The target is prefoldin subunit 6 from Saccharomycetales: MSDLAAAYQALQSELEVLVIARQKLETQLQENKIVSEEFSELKEDTQVYKLTGNVLLPVEQSEANSNVAKRLEFIQTEIGRCENNLKAKQQEQEKLRAELIKLRGAQ

The starting binder is a nanobody, numbered sequentially along its chain: AVQLQASGGGFVQPGGSLRLSCAASGFKLHIFSMGWFRQAPGKEREFVSAIRPRDGETYYADSVKGRFTISRDNSKNTVYLQMNSLRAEDTATYYCAALFFGFDGSFVLAYWGQGTQVTVSS

Here is the predicted structure of the unmutated complex.
């Protein structure tokens, strides 16, 4: 009884961490989509820069666009992994809840 | 379009203080980090300070830590740079910029404002 309850509580904590992580990733995704849209609207002769240490270095717009695209792809992949982990943990938690209910009903 | 207008520059003696302001328009700026850069004659533009829009985390170049403070007033869509204990080497044109976070953790600058002159001289 107490071992199952402890396992249930540990799983609940893991789920809370995953929910927070997903929310953070979704916020980052929206921020980067807005940035990507801004880059698509730049005039071709607009110079963009990258901050390296304390110094600004010029970069090509195509390099900057590639950087943003890679970030978006990474964030989308991490959201997918987080959602898969959530689904797996939620299924495990349902199983533990059902076992806890059976033990209480048998008593 | 995004527009950034820096103001508040002037002449000041060493040890003095100035506060720069940057008024922003173009409503996507609330997503970008805002920053200050400066350029002395014959030198490259260099980073001074930045502030993130959501958590308000601040960043400073080592040369200005403890003397400069960046802040943001979201109700006025304005960013400030409080410059204290000014030195002759702080003399430069100061630029306000909209920044976004790059893939490798660096900022990738998309937009510049017009600069404001700061001159620190006896």
């Amino acid at each position: 009884m107490s071992d199952l309850a402890a396992a249930y509580q540990a799983l609940q904590s893991e789920l809370e961490v995953l929910v927070i992580a997903r929310q953070k990733l979704e916020t980052q995704l929206q921020e980067n989509k807005i940035v990507s849209e801004e880059f698509s609207e730049l005039k071709e002769d607009t110079q963009v820069y990258k901050l390296t240490g304390n110094v600004l270095l010029p970069v090509e717009q195509s390099e900057a666009n590639s950087n943003v695209a890679k970030r978006l792809e990474f964030i989308q992949t991490e959201i997918g992994r987080c959602e898969n982990n959530l689904k797996a943990k939620q299924q495990e938690q349902e199983k533990l809840r059902a076992e806890l209910i059976k033990l209480r009903g048998a008593q | 379009a995004v527009q950034l207008q820096a103001s508040g520059g002037g002449f000041v003696q060493p040890g003095g203080s100035l506060r720069l302001s940057c008024a922003a328009s173009g409503f996507k700026l609330h997503i970008f980090s805002m920053g200050w850069f400066r350029q002395a004659p014959g030198k490259e533009r260099e980073f001074v300070s930045a502030i993130r829009p959501r958590d308000g985390e601040t960043y400073y170049a080592d040369s200005v830590k403890g003397r400069f403070t960046i802040s943001r007033d979201n109700s006025k869509n304005t960013v400030y740079l409080q410059m204290n204990s000014l030195r002759a080497e702080d003399t430069a044109t100061y630029y306000c910029a909209a920044l976004f976070f790059g893939f490798d953790g660096s900022f990738v600058l998309a937009y510049w404002g017009q600069g404001t002159q700061v001159t620190v001289s006896s």

All structures and binding effects described here are computed predictions, not experimental measurements.

## Variant 1: F107L+L109K

If F107L+L109K is applied to the starting binder, predicted binding goes down. Both positions lie in CDR3, where Phe107 and Leu109 pack against target Leu51 and Tyr49, respectively, and form backbone hydrogen bonds with them. The variant cannot be placed reliably on the target, so its contacts are unknown and neither substitution can be singled out.

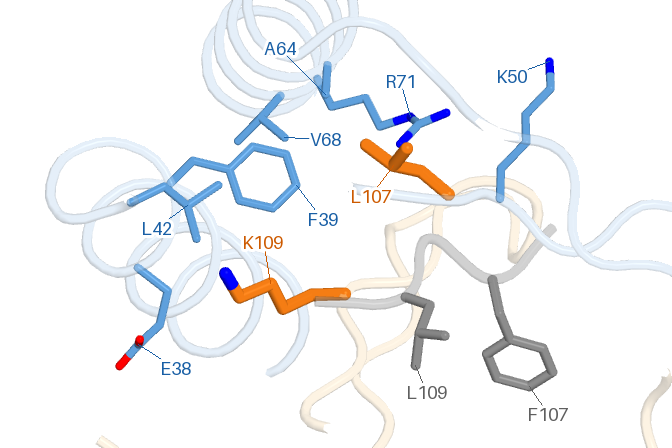
F107L+L109K, with old side chains in gray, new ones in orange and target residues, including Phe39, Leu42 and Lys50, in blue. Dashes in these pictures mark polar contacts in a single prediction; the text goes by what most predictions agree on, which may be fewer bonds.

## Variant 2: F107R

For F107R alone, predicted affinity is also down from the start. A flexible, charged side chain replaces the ring that lies against target Leu51, and no dependable binding geometry emerges. Arginine is probably a poor partner for that nonpolar leucine.

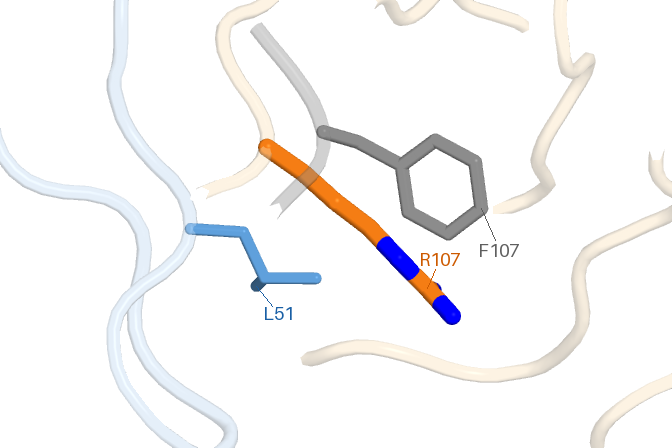
F107R beside target Leu51.

## Variant 3: F107Y

F107Y, when placed in the starting binder, shifts predicted binding favorably and is carried forward. Tyr107 keeps both the backbone hydrogen bond and the packing with target Leu51, suggesting that an aromatic ring suits this spot. Elsewhere, binder Phe101 gains contact with target Arg71, while binder Trp112 loses contact with target Tyr49. The added hydroxyl has no evident partner, so the local contacts do not explain the gain.

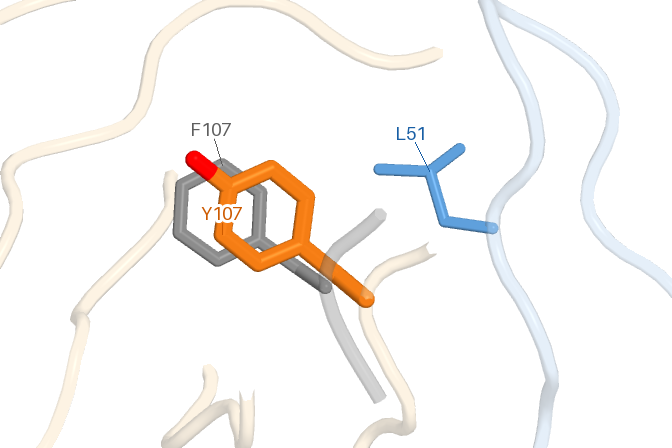
F107Y beside target Leu51.

## Variant 4: R54G+L109S

The binder with R54G+L109S is predicted to be weaker than the best design so far. In CDR2, Arg54 packs against target Thr27 and Glu31 and forms a salt bridge with the latter, which glycine cannot do. Serine, meanwhile, replaces the leucine beside target Tyr49 with a small polar group. Either change could matter, but the variant's placement is too uncertain to tell.

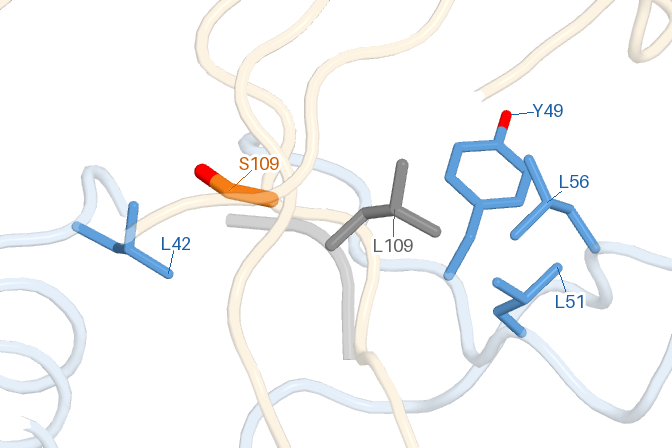
L109S with target Leu42, Tyr49, Leu51 and Leu56.

## Variant 5: F32L+R54K+A110L

F32L+R54K+A110L appears to impair modelled binding. Beforehand, Phe32 in CDR1 rests on target Val35 and Glu38, binder Arg54 pairs with target Glu31, and Ala110 in CDR3 meets target Phe39. The variant has no trustworthy bound structure. Losing a ring, shortening the cationic side chain and crowding position 110 are all plausible causes.

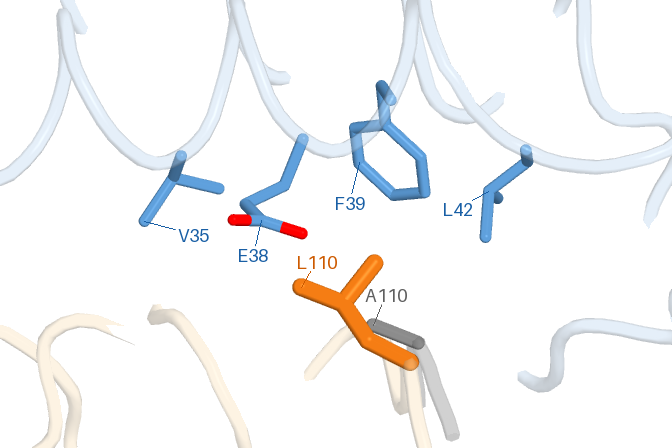
A110L with target Val35, Glu38, Phe39 and Leu42.

## Variant 6: G102E+S106Q+A110F

If G102E+S106Q+A110F is applied, binding is expected to fall. Three small CDR3 residues grow at once: Gly102, which grazes target Asn67 and Arg71; Ser106, against target Lys50; and Ala110, against target Phe39. The loop may lack room for this bulk, though without a reliable complex that remains an inference. The best design so far still carries only F107Y.

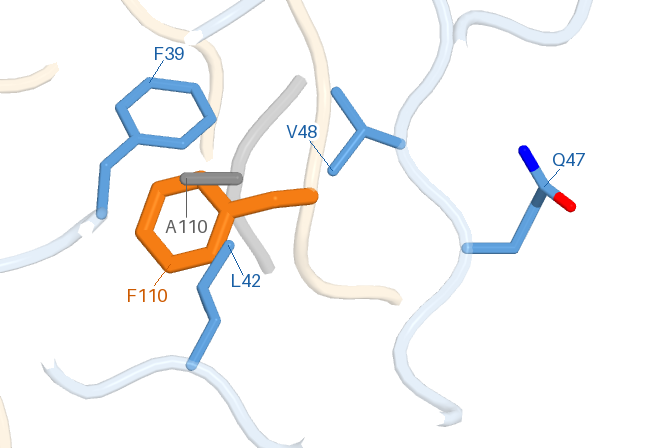
A110F with target Phe39, Leu42, Gln47 and Val48.

## Variant 7: F27I+V108Y

With F27I+V108Y, predicted affinity is up, and both substitutions are kept. In CDR3, Val108 contacts target Phe39, whereas Tyr108 reaches across target Lys50, Val59, Glu63, Ala64 and Asn67 and hydrogen-bonds to Asn67. Binder Asp104 also gains a backbone hydrogen bond to that asparagine, although it now sits near the like charge of target Glu63.

Position 27 in CDR1 has no stable target contact before or after. Tyrosine, whose ring and hydroxyl suit a mixed nonpolar and polar surface, is therefore the likelier contributor, but it is not tested alone.

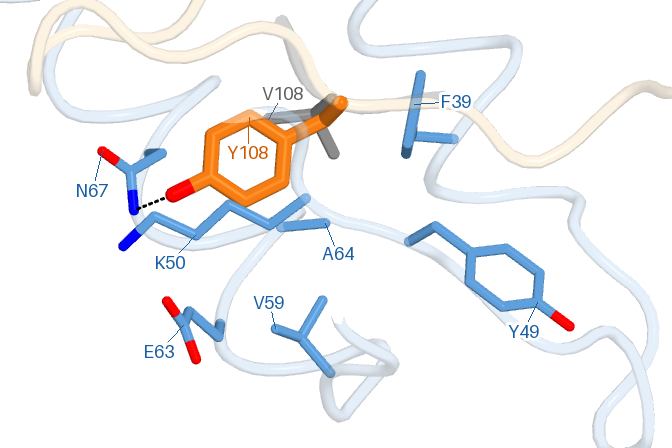
V108Y with target Phe39, Lys50, Val59, Glu63, Ala64 and Asn67.

## Variant 8: G102L

G102L, when placed in the best design so far, shifts predicted binding unfavorably. Leucine only brushes target Asn67 and gives up glycine's light contact with target Arg71. Its CDR3 neighbors are affected too: Phe103 loses its packing against target Lys70, and Asp104 its backbone hydrogen bond to target Asn67. Glycine may permit a loop shape that positions these residues well.

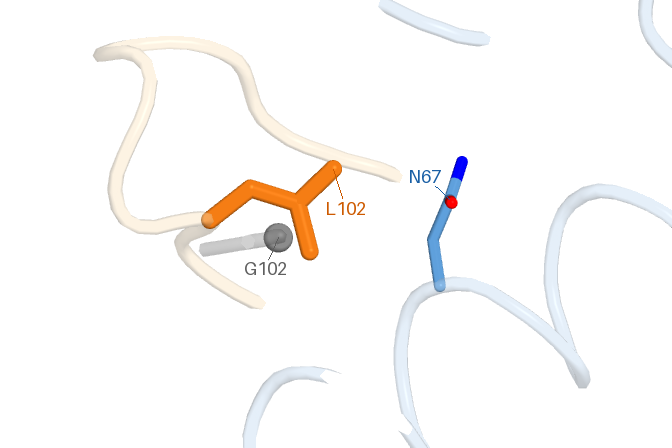
G102L beside target Asn67.

## Variant 9: F100K+D104P+A110V

The binder with F100K+D104P+A110V is predicted to be far weaker than the best design so far. In CDR3, Phe100 nestles among target Val35, Phe39, Val68 and Arg71, Asp104 forms a salt bridge with target Lys50, and Ala110 touches target Leu42. No credible arrangement is found for the variant. Lysine would bring positive charge into a largely nonpolar site beside an arginine, while proline removes the acid and restricts the backbone, but the effects cannot be separated.

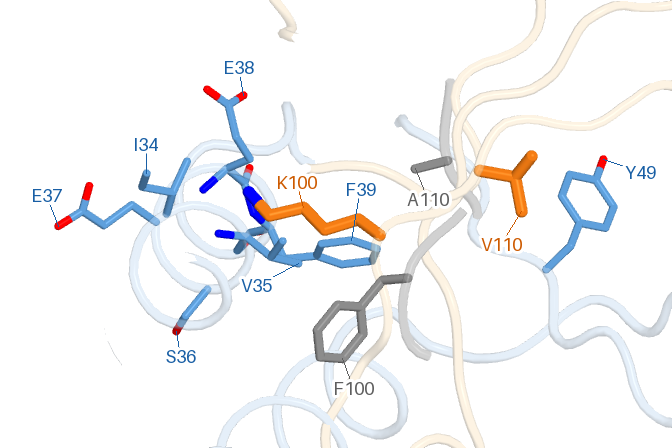
F100K+A110V, with the variant laid onto the earlier design's pose, near target Val35, Glu38, Phe39 and Tyr49.

## Variant 10: F101R

F101R appears to have essentially no effect on computed binding and is not kept. Phe101 in CDR3 leans on target Arg71, and its replacement puts two positive charges close together. Meanwhile, binder Asp104 is no longer near the negative charge of target Glu63. These changes may offset each other, or position 101 may simply contribute little.

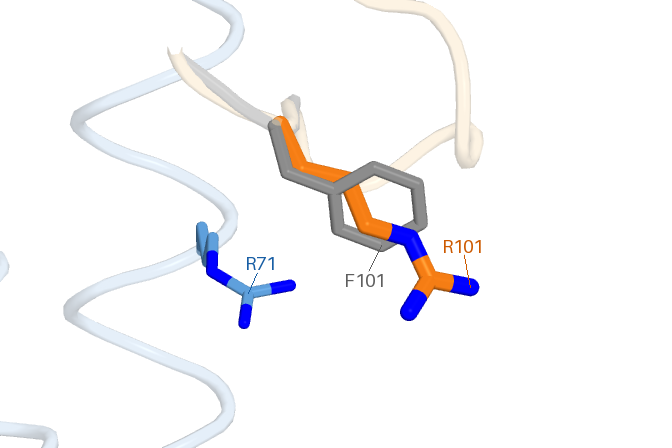
F101R beside target Arg71.

## Variant 11: F100D+F101R

If F100D+F101R is applied, predicted binding stays about flat, and the best design so far is unchanged. Asp100 still touches target Val35 and Phe39, loses target Val68 and forms a salt bridge with target Arg71, to which binder Arg101 makes a backbone hydrogen bond. These polar interactions may compensate for the missing rings and for losses elsewhere, including the bond from binder Asp104 to target Asn67. In this context, position 100 need not be aromatic.

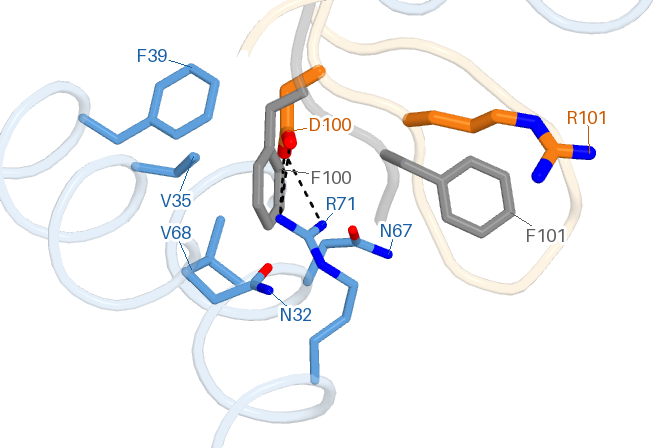
F100D+F101R with target Val35, Phe39, Val68 and Arg71.

## Variant 12: F100N+F103S+S106G

For F100N+F103S+S106G, predicted affinity is sharply down. CDR3 gives up the ring of Phe100 and that of Phe103, which lies across target Lys70, Arg71 and Phe74. It also loses Ser106, which contacts target Lys50 and hydrogen-bonds to target Thr52. How the variant would sit is unresolved, but removing so much packing surface, with no acid to pair with target Arg71, is a likely explanation.

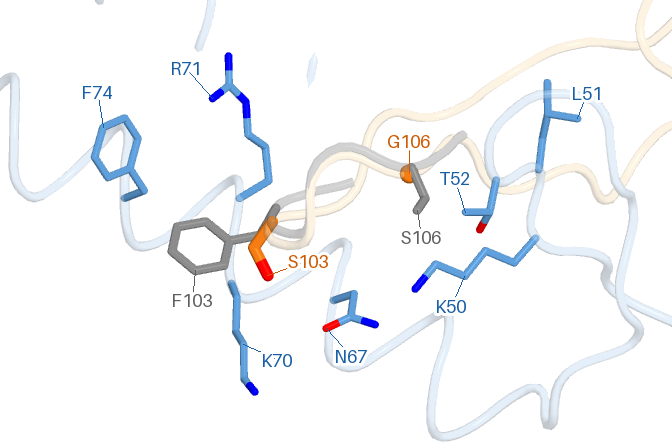
F103S+S106G with target Lys50, Thr52, Lys70, Arg71 and Phe74.

## Variant 13: K28T+I31A+F32Y

K28T+I31A+F32Y, when placed in the best design so far, shifts predicted binding favorably, and all three CDR1 substitutions are carried forward. Lys28 has no lasting target contact, but Thr28 packs against target Ile34 and makes both backbone and side-chain hydrogen bonds to target Glu38. Tyr32 preserves the packing on target Val35 and Glu38 and adds its own hydrogen bond to that glutamate. Ala31, though smaller, still meets target Glu31 and Ile34.

Binder Pro53 and Ala110 also gain packing on target Glu31 and Phe39, respectively. Hydroxyls are good donors to a carboxylate, so the bonds around target Glu38 plausibly help, though the gain belongs to the set.

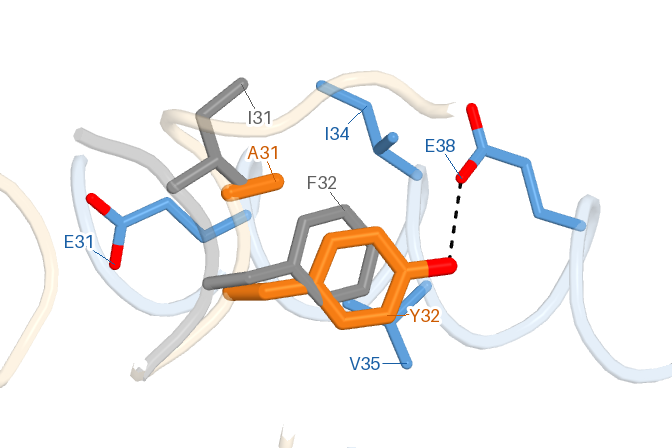
I31A+F32Y with target Glu31, Ile34, Val35 and Glu38.

## Variant 14: I27F+R54S+A110V

The binder with I27F+R54S+A110V is predicted to be stronger than the best design so far and takes its place. Ser54 trades arginine's salt bridge with target Glu31 for a hydrogen bond and no longer reaches target Thr27. Val110 contacts target Phe39 and Leu42 as alanine does, perhaps more snugly, and binder Tyr108 gains target Val48. The restored Phe27, like isoleucine, only skims target Glu38.

The contacts offer no single clear cause. The result does show that this salt bridge is dispensable here, and that A110V, also present in variant 9, cannot be judged from one combination.

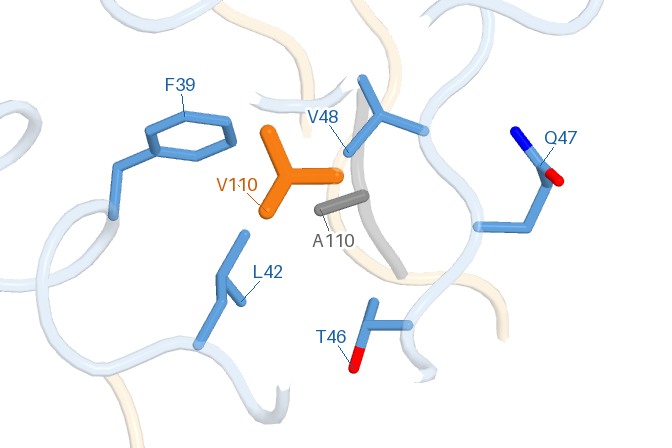
A110V with target Phe39, Leu42 and Val48.

## Variant 15: F27Y+Y32G+S54E

F27Y+Y32G+S54E appears to impair modelled binding severely. Tyr27 picks up target Ile34, but Gly32 loses tyrosine's hold on target Val35 and Glu38, and binder Thr28 loses its packing and hydrogen bonds as well. Glu54 lacks serine's bond to target Glu31 and only grazes target Arg71. Removing the ring at 32 may unseat CDR1, and an acid at 54 may be repelled by target Glu31. None of the three is kept.

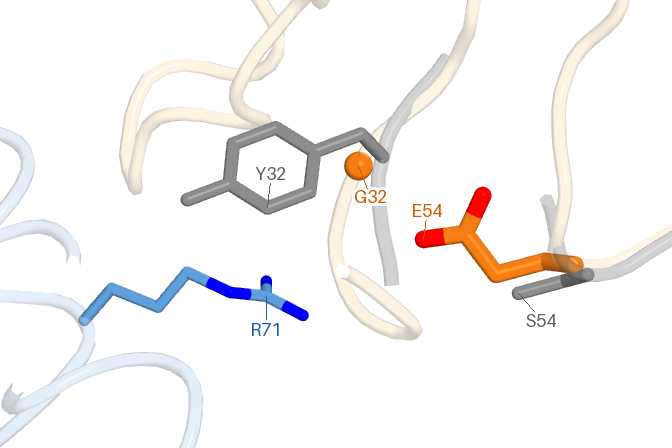
Y32G+S54E, with the old binder laid onto the new pose, near target Arg71.

## Variant 16: L29F+L109A

If L29F+L109A is applied, predicted binding goes up, and the pair is retained. Position 29 in CDR1 makes no persistent target contact with either side chain. Ala109 keeps the backbone hydrogen bond with target Tyr49 but loses leucine's packing against target Leu56. The contacts do not explain the improvement, although they show that this backbone bond needs no large side chain.

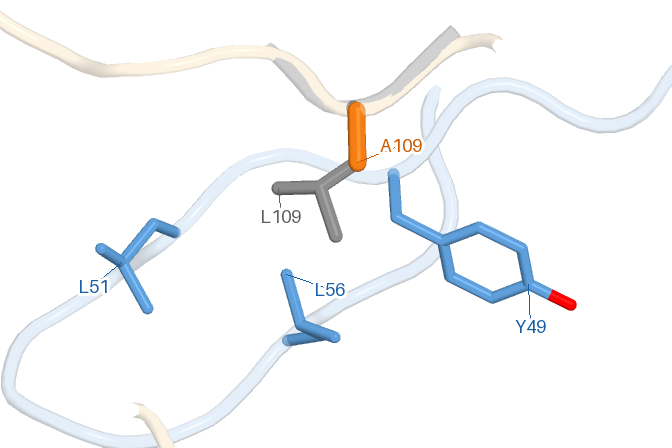
L109A with target Tyr49, Leu51 and Leu56.

## Variant 17: G102P+Y108V

With G102P+Y108V, predicted affinity is down, and the pair is dropped. Pro102 packs against target Asn67, but binder Phe103 and Asp104 lose their backbone hydrogen bonds to that residue. Val108 makes only glancing contact with target Val48, Tyr49, Lys50 and Ala64, and tyrosine's hydrogen bond to target Asn67 disappears. This fits variants 7 and 8 in suggesting a preference for glycine at 102 and tyrosine at 108, without showing which matters more.

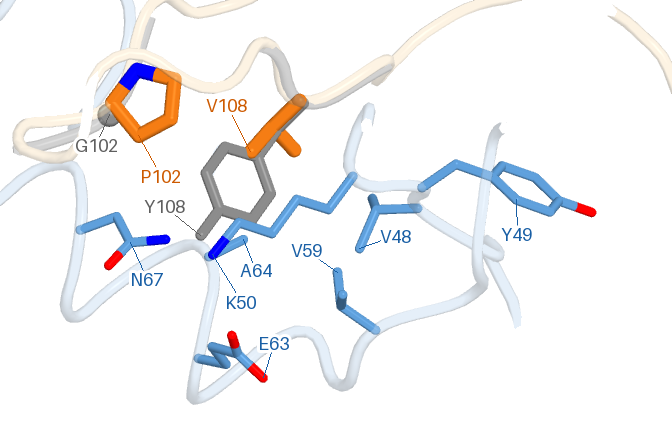
G102P+Y108V with target Val48, Lys50, Val59, Ala64 and Asn67.

## The resulting design

The best design overall is variant 16, which is predicted to bind far better than the start. It carries K28T+L29F+I31A+F32Y+R54S+F107Y+V108Y+L109A+A110V, with position 27 back at its original phenylalanine.

Its sequence is: AVQLQASGGGFVQPGGSLRLSCAASGFTFHAYSMGWFRQAPGKEREFVSAIRPSDGETYYADSVKGRFTISRDNSKNTVYLQMNSLRAEDTATYYCAALFFGFDGSYYAVYWGQGTQVTVSS

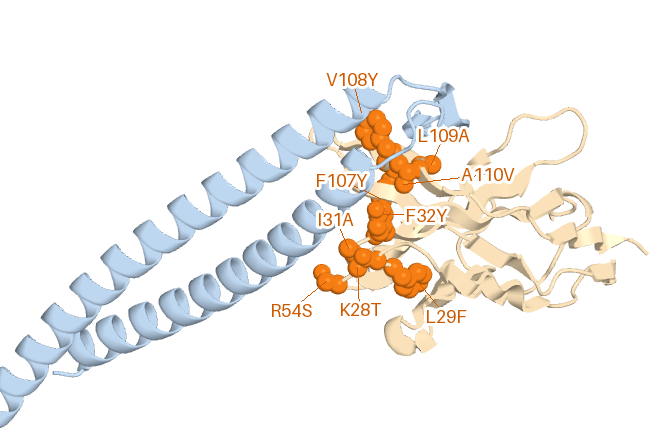
The whole final complex, with the target in pale blue, the binder in pale orange and side chains that differ from the start as orange spheres.

## What this target wants from a binder

The predictions favor an interface carried mainly by CDR3. Binder positions 107 and 109 pair through their backbones with the target strand at Leu51 and Tyr49, with tyrosine preferred at 107 and alanine sufficient at 109. Tyrosine at 108 spans from that strand to the target helix bearing Ala64 and Asn67, and a compact nonpolar residue at 110 fits against target Phe39. Binder Phe100 covers target Val35 and Val68, binder Phe103 covers target Lys70, Arg71 and Phe74, and binder Asp104 pairs with target Lys50. Aspartate at 100 is tolerated alongside arginine at 101, without gain.

Outside CDR3, the favored design offers hydroxyls to the target's acids: Thr28 and Tyr32 to target Glu38, and Ser54 to target Glu31. Framework residues Phe37, Arg45, Phe47 and Trp112 cover the target's strands around Leu51 and Leu56, though no variant tests them.

The predictions argue most directly against arginine at binder position 107 and leucine at 102, where every variant lacking glycine fares worse. Less certainly, because the evidence comes from combined substitutions, they disfavor lysine or serine at 109, leucine or phenylalanine at 110, lysine or asparagine at 100, proline at 104, glycine, lysine or glutamate at 54, replacement of Ser106, and loss of the rings at 32, 103 or 108.